Target, Endonuclease V from Dehalococcoides mccartyi: MNVKIKKLHNWDMTPTEAILLQRELAQKVSACGTLSSISLVAGADVWHSRTSGMGRAAVVVLSYPDMNLVEVSRSEGDCHIPYIPGLLSFREMPLLLSAFEGLESMPDFILMDGQGLAHPRRLGIASHLGLFLNKPVIGCAKSRLVGEYAPLADEAGSYSDLYHNSQLVGRVLRTRRGVNPLFISVGHKICLEEACSRVADCCRGYRLPEPLRHAHLAAAQLI

Starting nanobody, numbered sequentially along the chain: EVQLVESGGGLVQPGGSLRLSCAASGFTFDISNMYWVRQAPGKGLEWVSEISYGGSSTKYADSVEGRFTISRDNAKNTLYLQMNSLRPEDTAVYYCAKKGQTYLGGRLRRTSRGQGTLVTVSS

The two are predicted to dock like this:
Amino acid sequence: MNVKIKKLHNWDMTPTEAILLQRELAQKVSACGTLSSISLVAGADVWHSRTSGMGRAAVVVLSYPDMNLVEVSRSEGDCHIPYIPGLLSFREMPLLLSAFEGLESMPDFILMDGQGLAHPRRLGIASHLGLFLNKPVIGCAKSRLVGEYAPLADEAGSYSDLYHNSQLVGRVLRTRRGVNPLFISVGHKICLEEACSRVADCCRGYRLPEPLRHAHLAAAQLI
Amino acid sequence: EVQLVESGGGLVQPGGSLRLSCAASGFTFDISNMYWVRQAPGKGLEWVSEISYGGSSTKYADSVEGRFTISRDNAKNTLYLQMNSLRPEDTAVYYCAKKGQTYLGGRLRRTSRGQGTLVTVSS
Repeated sequence: MNVKIKKLHNWDMTPTEAILLQRELAQKVSACGTLSSISLVAGADVWHSRTSGMGRAAVVVLSYPDMNLVEVSRSEGDCHIPYIPGLLSFREMPLLLSAFEGLESMPDFILMDGQGLAHPRRLGIASHLGLFLNKPVIGCAKSRLVGEYAPLADEAGSYSDLYHNSQLVGRVLRTRRGVNPLFISVGHKICLEEACSRVADCCRGYRLPEPLRHAHLAAAQLI
Repeated sequence: EVQLVESGGGLVQPGGSLRLSCAASGFTFDISNMYWVRQAPGKGLEWVSEISYGGSSTKYADSVEGRFTISRDNAKNTLYLQMNSLRPEDTAVYYCAKKGQTYLGGRLRRTSRGQGTLVTVSS
């Protein structure tokens, strides 16, 4: 049984139309929910060529909690839309969705390399993806897009809440001692506390949780 | 399951034109980058052209640039190749394709193609 892709909108639009659409779709994002009966987790990433317009999305499915590789799906194509801060999902989503459509496994939740609610219009790529898949998605970004947070201790497990315009939008988590933290935010169908707990469960001594570490390697074609 | 059905091939004189069509089903067409490839008699597959999911980006092999135009109609799930100024060396079976890679419990790599449509350019 393949992952189903909802038909939410077409991809032919201007940046102004994309921003209006983000405001509409953000109203549909759920920051509620906990997970039960978890056996499979997916990680997703998109690689971009430095010299051409080519992109490659990779989705990896790992067993949970053992983190053993179950499936890899990739999608490649020309990715001509330039990067615009806050509009990342319009650049990357068609390749990502094509890779998800290629899965035979059904992940119970998804880690996405990018923001969820920690976004100017509360619709980062993790939230956008969650709506298309109608599945729990967690944003795990390597850098901050919006918001402020208190300094973190150096130890693994240290964290600070991330606030933007007085709203709790995520959590900054030190996953490995002495290494830059991750910016965790809800994508869809999961509460923040559960999202952070599940990210921590997926960590095995690296900055990135295992599903995202594998997705990065798969997008770079190293696995 | 992915289905790709090419049509529009035939016999044409040098300098002539043909329009190929590819009807697609079994996958989400409007998020998929699509490709034309060809295989001349006794030769390997040659990449001909590609088009992004929205149709805004197109690329061509040097051998066909300026003569061939790839296009798509996402409402009809159809890919096209307009071939003008045809030459004898364009003689080939033409395939539309959807690239993808799947690895499940082992190694399985798939590019989906149809059965092809024959184009013959001859006096």

All structures and outcomes here were computed predictions, not laboratory measurements.

## Round 1: Position 31

The first mutation was Ile31 to Val, in the binder's CDR1. The isoleucine rested against Trp11, Pro94, Leu97 and Ser98 of the target.

The mutation was predicted to be a probable loss for binding, and the starting design remained the baseline. The variant could not be placed reliably on the target, so its contacts were unknown. Valine, one carbon smaller, may have filled this largely hydrophobic patch less well.

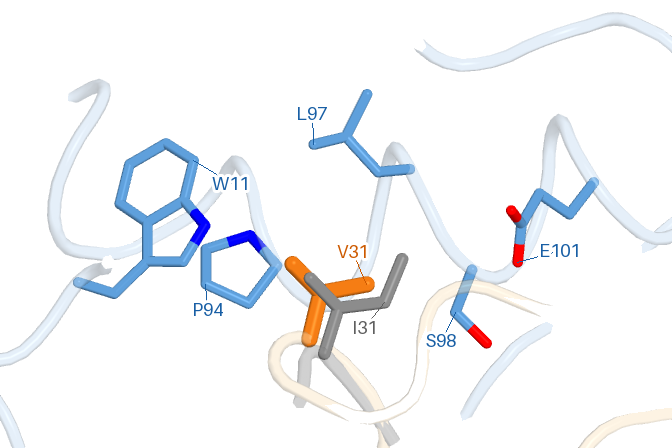
Ile31 to Val, with the old side chain in gray, the new one in orange, and target Trp11, Pro94, Leu97, Ser98 and Glu101 in blue. Here and below, any dashes link polar atoms that lie close in one sampled model; the text goes by what most predictions agree on, which may be fewer bonds.

## Round 2: Position 31

Ile31 to Leu put an isomer in place of the same binder residue, beside target Trp11, Pro94, Leu97 and Ser98.

Swapping in leucine was expected to leave the nanobody a weaker binder, and Ile31 stayed. Again no trustworthy binding arrangement emerged. Since leucine matches isoleucine in size but branches farther from the backbone, shape probably mattered here as well as hydrophobicity.

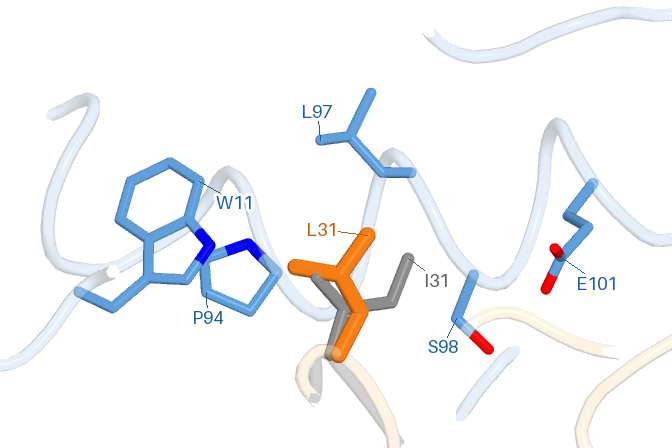
Ile31 to Leu, with target Trp11, Pro94, Leu97, Ser98 and Glu101.

## Round 3: Positions 27 and 105

Phe27 to Tyr in CDR1 was paired with Gly105 to Leu in CDR3. Phe27 only grazed target Glu101, as Gly105 did target Val70.

In terms of predicted binding, the pair was neither a gain nor a loss, and it was not kept. Tyr27 stayed marginal, while Leu105 settled against target Leu69 and Val70. The binder shifted, its Lys99 forming a salt bridge with target Glu76 and its Gln101 a hydrogen bond with target Ser73. The contacts did not explain why these additions brought no benefit.

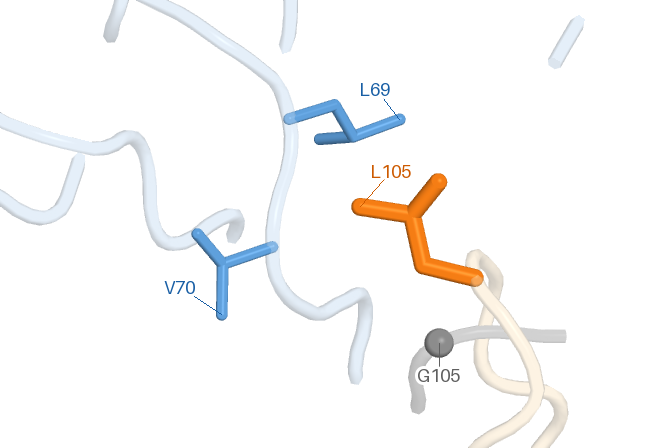
Gly105 to Leu, with target Leu69 and Val70.

## Round 4: Positions 104 and 105

Leu104 to Arg and Gly105 to Arg were made together in CDR3. Leu104 lay against target Glu71 and Glu104, while Gly105 brushed target Val70.

For modelled binding, the pair was highly beneficial, and it became the baseline. Arg104 kept both of the leucine's contacts and added a salt bridge to target Glu104, whereas Arg105 hardly reached Val70. Binder Thr102 gained contact with target Ser73 and Gly102, and binder Ser56 hydrogen-bonded to target His80. A long, positive side chain plausibly suited the two glutamates better than leucine, but neither mutation was tested alone, so the credit could not be divided.

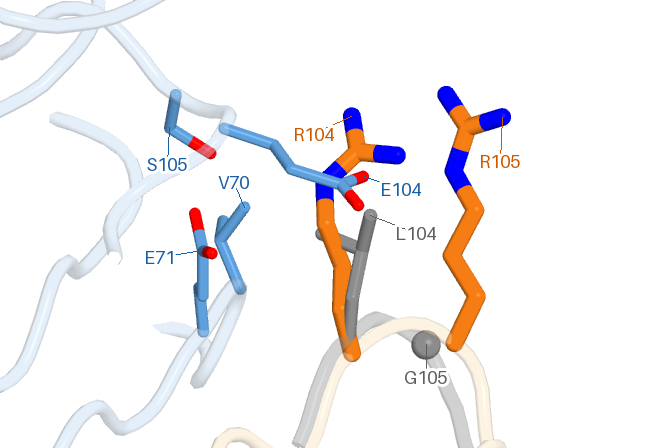
Leu104 to Arg and Gly105 to Arg, with target Val70, Glu71, Glu104 and Ser105.

## Round 5: Position 103

Tyr103 to Glu changed a CDR3 residue whose backbone hydrogen-bonded to the backbone of Val72, in a target strand.

Adding this mutation was predicted to make binding no different, so the baseline stood. The backbone bond survived. Binder Lys99 gained a salt bridge to target Glu76, but Arg104 lost its bridge to target Glu104 and Gln101 lost its side-chain contacts with target Arg74. These changes may have roughly cancelled.

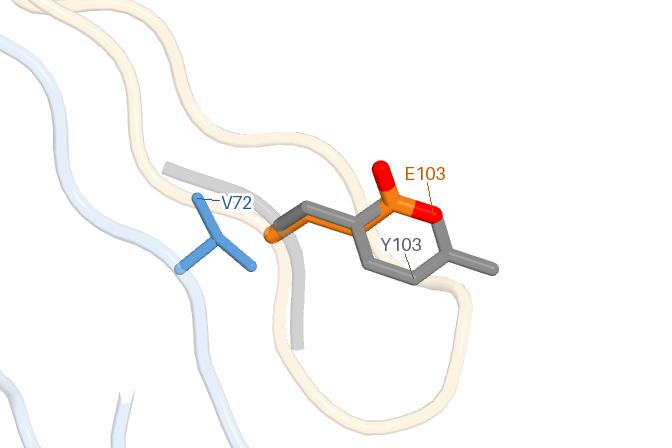
Tyr103 to Glu, with target Val72.

## Round 6: Position 33

Next came Asn33 to Phe in CDR1. In the baseline, the asparagine made only glancing contact with target Gly77 and Asp78.

The mutation was a slight gain for computed binding and was carried forward. The ring lay against target Gly77, Asp78, Cys79 and Leu95. Glycine leaves the backbone exposed, which probably offered a good seat for a flat aromatic group. Hydrogen bonds were lost from binder Ser56 to target His80 and from binder Ser57 to target Asp78, perhaps limiting the gain.

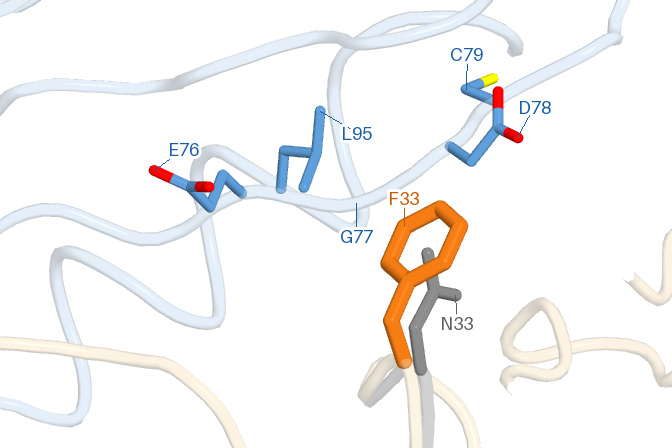
Asn33 to Phe, with target Glu76, Gly77, Asp78, Cys79 and Leu95.

## Round 7: Position 103

Tyr103 to Glu was repeated, now with Phe33 in the binder. The tyrosine was still paired through its backbone with target Val72.

Swapping in glutamate this time gave a weaker predicted binder, and it was dropped. The backbone bond held and binder Asp30 gained a salt bridge to target Lys7, but Arg104 no longer sat closely against target Glu104. As in round 5, the new negative charge may have disturbed the neighboring arginine, though the contacts left the different outcome unexplained.

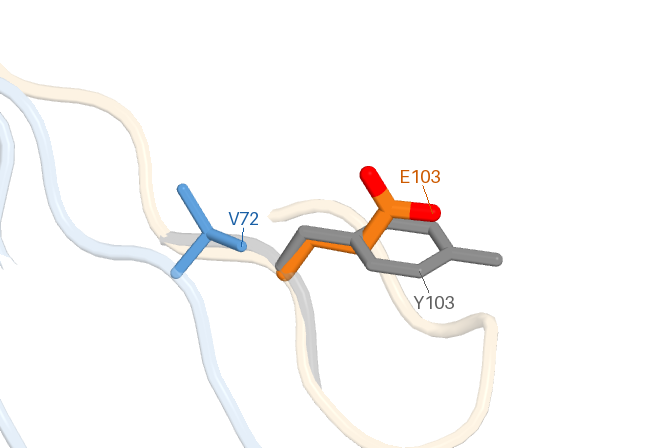
Tyr103 to Glu, shown beside target Val72.

## Round 8: Position 102

Thr102 to Lys lengthened a CDR3 side chain that lightly touched target Glu71, Val72, Ser73 and Gly102.

In terms of modelled binding, this was a step backward from the baseline, and Thr102 was retained. The lysine lay along target Glu71 and Glu104, formed a salt bridge with the latter, and hydrogen-bonded to the backbone of target Gly102. New contacts also appeared near the target's N-terminus. None of this accounted for the loss, although binder Arg104 and Arg109 already paired with target Glu104, and a third positive charge might have crowded the site.

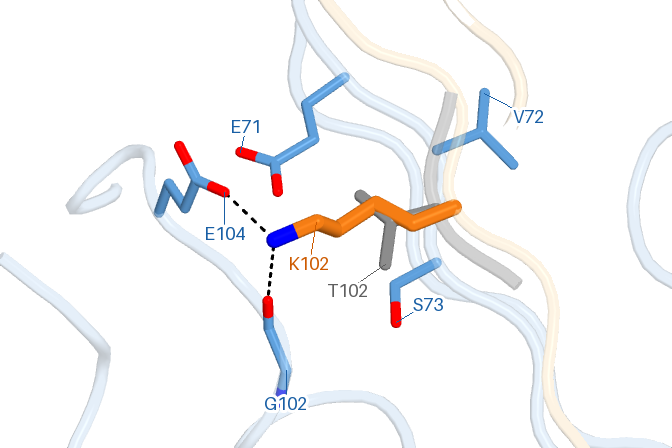
Thr102 to Lys, with target Glu71, Val72, Ser73, Gly102 and Glu104.

## Round 9: Positions 100 and 109

Gly100 to Asp and Arg109 to Lys were combined in CDR3. Gly100 skimmed target Arg74, and Arg109 formed a salt bridge with target Glu104.

For predicted binding, the pair was inconsequential, and the baseline was unchanged. Lys109 preserved the bridge, while Asp100 made only faint contact with target Arg74, Ser75 and Ser98. Binder Asp30 also paired with target Lys7, and Tyr103 met target Leu69. A conserved charge and a weakly engaged aspartate plausibly left the interface much as it was.

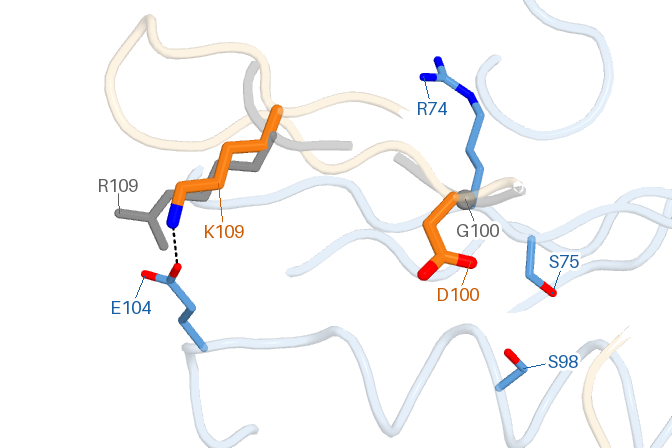
Gly100 to Asp and Arg109 to Lys, with target Arg74, Ser75, Ser98 and Glu104.

## Round 10: Position 103

Tyr103 to His put a smaller, more polar ring on the binder residue that shared a backbone hydrogen bond with target Val72.

Adding histidine was expected to make binding far weaker, and it was discarded. The backbone pairing gave way to a side-chain hydrogen bond to the backbone of Val72, while the histidine's own backbone bonded to target Arg74. The binder moved, and despite some new hydrogen bonds, Phe33 lost contact with target Leu95 and Lys99 no longer rested on target Asp78. Disrupted pairing with the target strand was a likely cause.

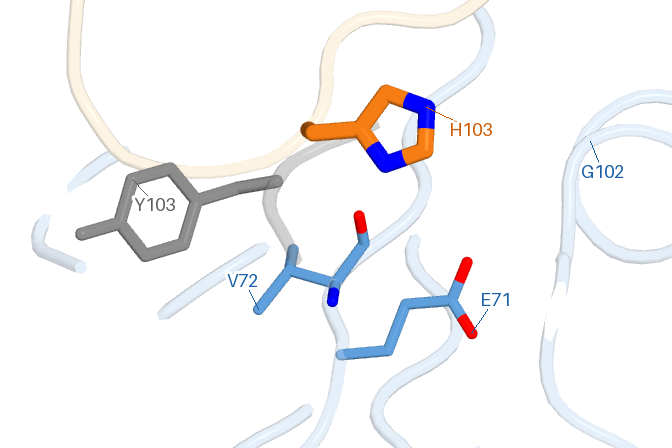
Tyr103 to His, with target Glu71, Val72 and Gly102.

## Round 11: Position 101

Gln101 to Glu replaced an amide with an acid in CDR3. The glutamine lay against target Arg74 and hydrogen-bonded to it through both backbone and side chain.

The mutation was a slight gain for predicted binding and joined the baseline. Binder Glu101 kept the backbone bond and the close contact, and its side chain now formed a salt bridge with Arg74. The benefit probably came from adding a complementary charge with almost no change in shape.

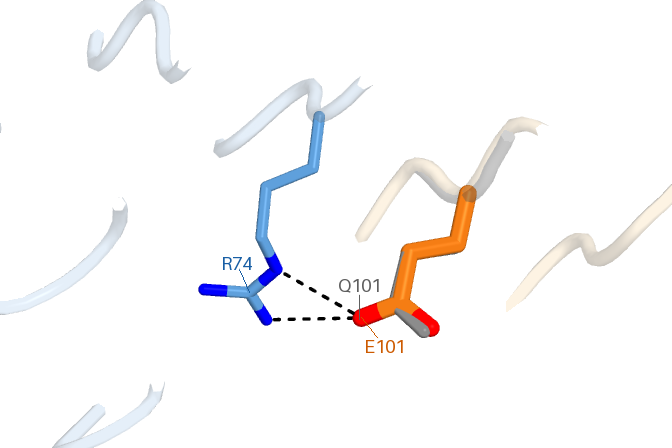
Gln101 to Glu, with target Arg74.

## Round 12: Position 53

Tyr53 to Val removed a CDR2 ring that leaned on target Trp11 and Pro94.

Swapping in valine was predicted to leave an equally good binder, so Tyr53 stayed. Valine reached Pro94 but not Trp11. Binder Ser57 lost its hydrogen bond to target His80, while Arg109 came to rest against target Glu104. The ring's contact with Trp11 therefore seemed dispensable in this background.

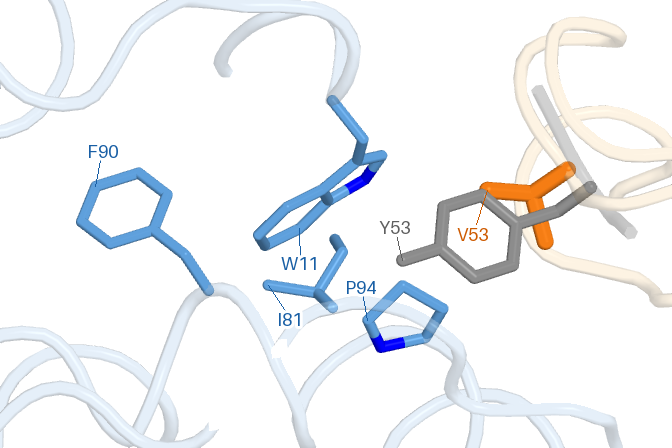
Tyr53 to Val, with target Trp11, Ile81, Phe90 and Pro94.

## Round 13: Positions 31 and 52

Ile31 to Val returned alongside Ser52 to Asn in CDR2. Ile31 now contacted target Pro94, Leu97 and Ser98, and binder Ser52 had no consistent partner on the target.

In terms of computed binding, the pair was a step backward and was not adopted. Val31 kept the same neighbors, and Asn52 just reached target Asp78. In CDR3, Thr102 rearranged its contacts and Arg104 lost a hydrogen bond to target Ser105. The result agreed with the probable loss for valine in round 1, but Asn52 could also have contributed.

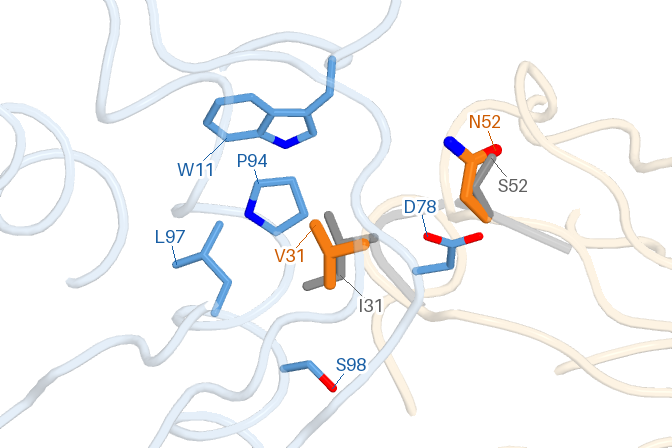
Ile31 to Val and Ser52 to Asn, with target Trp11, Asp78, Pro94, Leu97 and Ser98.

## Round 14: Position 103

Tyr103 to Val placed a small, branched side chain on the binder residue paired with the backbone of target Val72.

For modelled binding, the mutation made little difference, and the baseline kept its tyrosine. The backbone bond persisted, and binder Glu1 gained a hydrogen bond to target Asn2. Valine readily adopts an extended strand shape, which may have let it maintain the pairing without a ring.

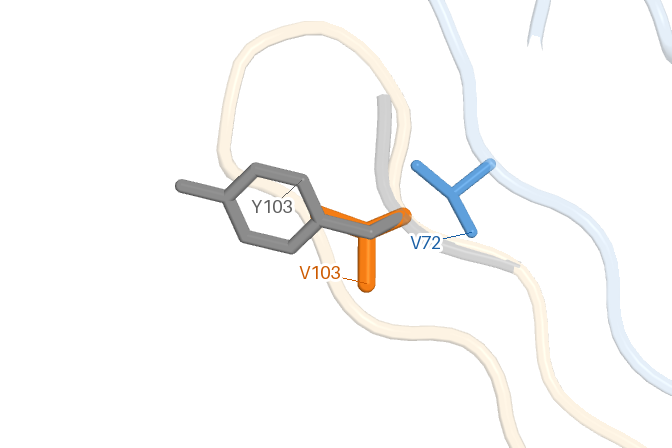
Tyr103 to Val, with target Val72.

## Round 15: Position 33

Phe33 to Ser took away the CDR1 ring that covered target Gly77, Asp78, Cys79 and Leu95.

Putting serine there was expected to weaken binding, and Phe33 was retained. Serine touched Gly77 and hydrogen-bonded to the backbone of Asp78, but reached neither Cys79 nor Leu95. Among other changes, binder Ser57 regained its hydrogen bond to target Asp78, while Arg104 lost its bond to target Ser105. Together with round 6, this suggested that broad nonpolar contact served this site better than a small polar group.

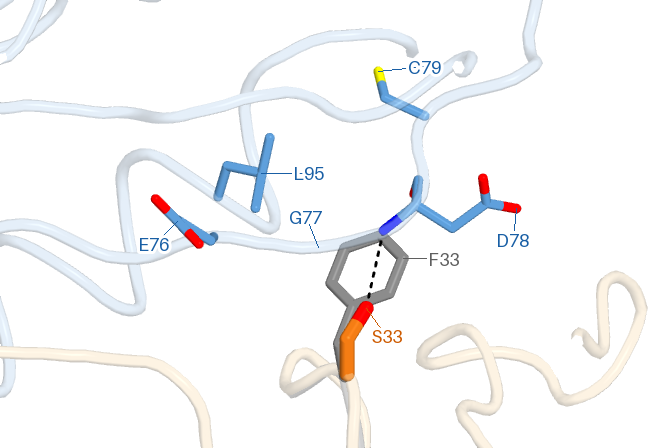
Phe33 to Ser, with target Glu76, Gly77, Asp78, Cys79 and Leu95.

## Round 16: Position 103

Tyr103 to Glu was tried on the baseline that included binder Glu101. The tyrosine again had its backbone bond to target Val72.

The mutation was predicted to be binding-neutral and was not carried forward. Glutamate kept that bond, and no other contacts changed. Its cost in round 7 therefore appeared to depend on the surrounding sequence.

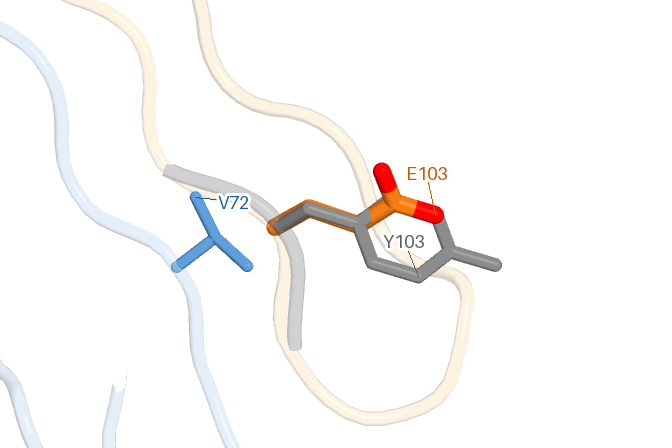
Tyr103 to Glu, drawn with target Val72.

## The final design

The best design, reached in round 11, carried Asn33 to Phe, Gln101 to Glu, Leu104 to Arg and Gly105 to Arg. It was predicted to bind far better than the starting nanobody, with a confidently modelled interface.

Final sequence: EVQLVESGGGLVQPGGSLRLSCAASGFTFDISFMYWVRQAPGKGLEWVSEISYGGSSTKYADSVEGRFTISRDNAKNTLYLQMNSLRPEDTAVYYCAKKGETYRRGRLRRTSRGQGTLVTVSS

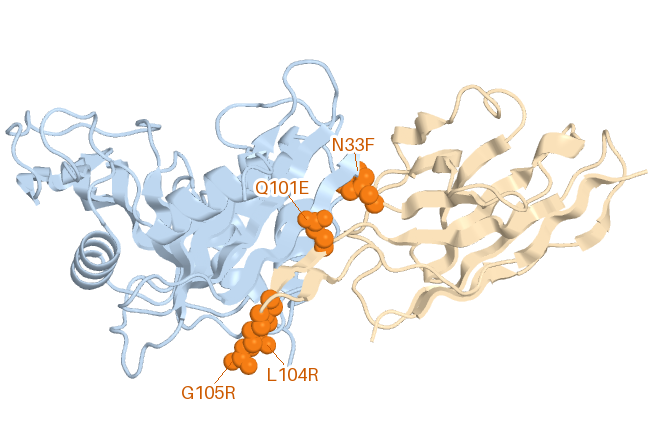
The whole final complex, with the target in pale blue, the binder in pale orange, and side chains that differ from the start as orange spheres.

## What the predictions favored

The predictions favored a CDR3 that paired its backbone with the target strand, through binder positions 101 and 103 to target Arg74 and Val72, and matched the nearby charges. That meant glutamate at binder 101 for target Arg74, and positive side chains at binder 104 and 109 for target Glu104. The largest gain came from introducing Arg104 and Arg105 together.

In CDR1, they favored isoleucine at 31 against target Pro94, Leu97 and Ser98, and phenylalanine at 33 over target Gly77 to Cys79 and Leu95. Binder Thr28, Ser57 and Lys59 added polar contacts with target Glu101, His80 and Asp78 respectively, but were never varied. Binder positions 53 and 103 each tolerated valine.

The changes to avoid in the binder were leucine and probably valine at 31, small polar residues at 33, lysine at 102 and especially histidine at 103. Glutamate at 103 was neutral at best.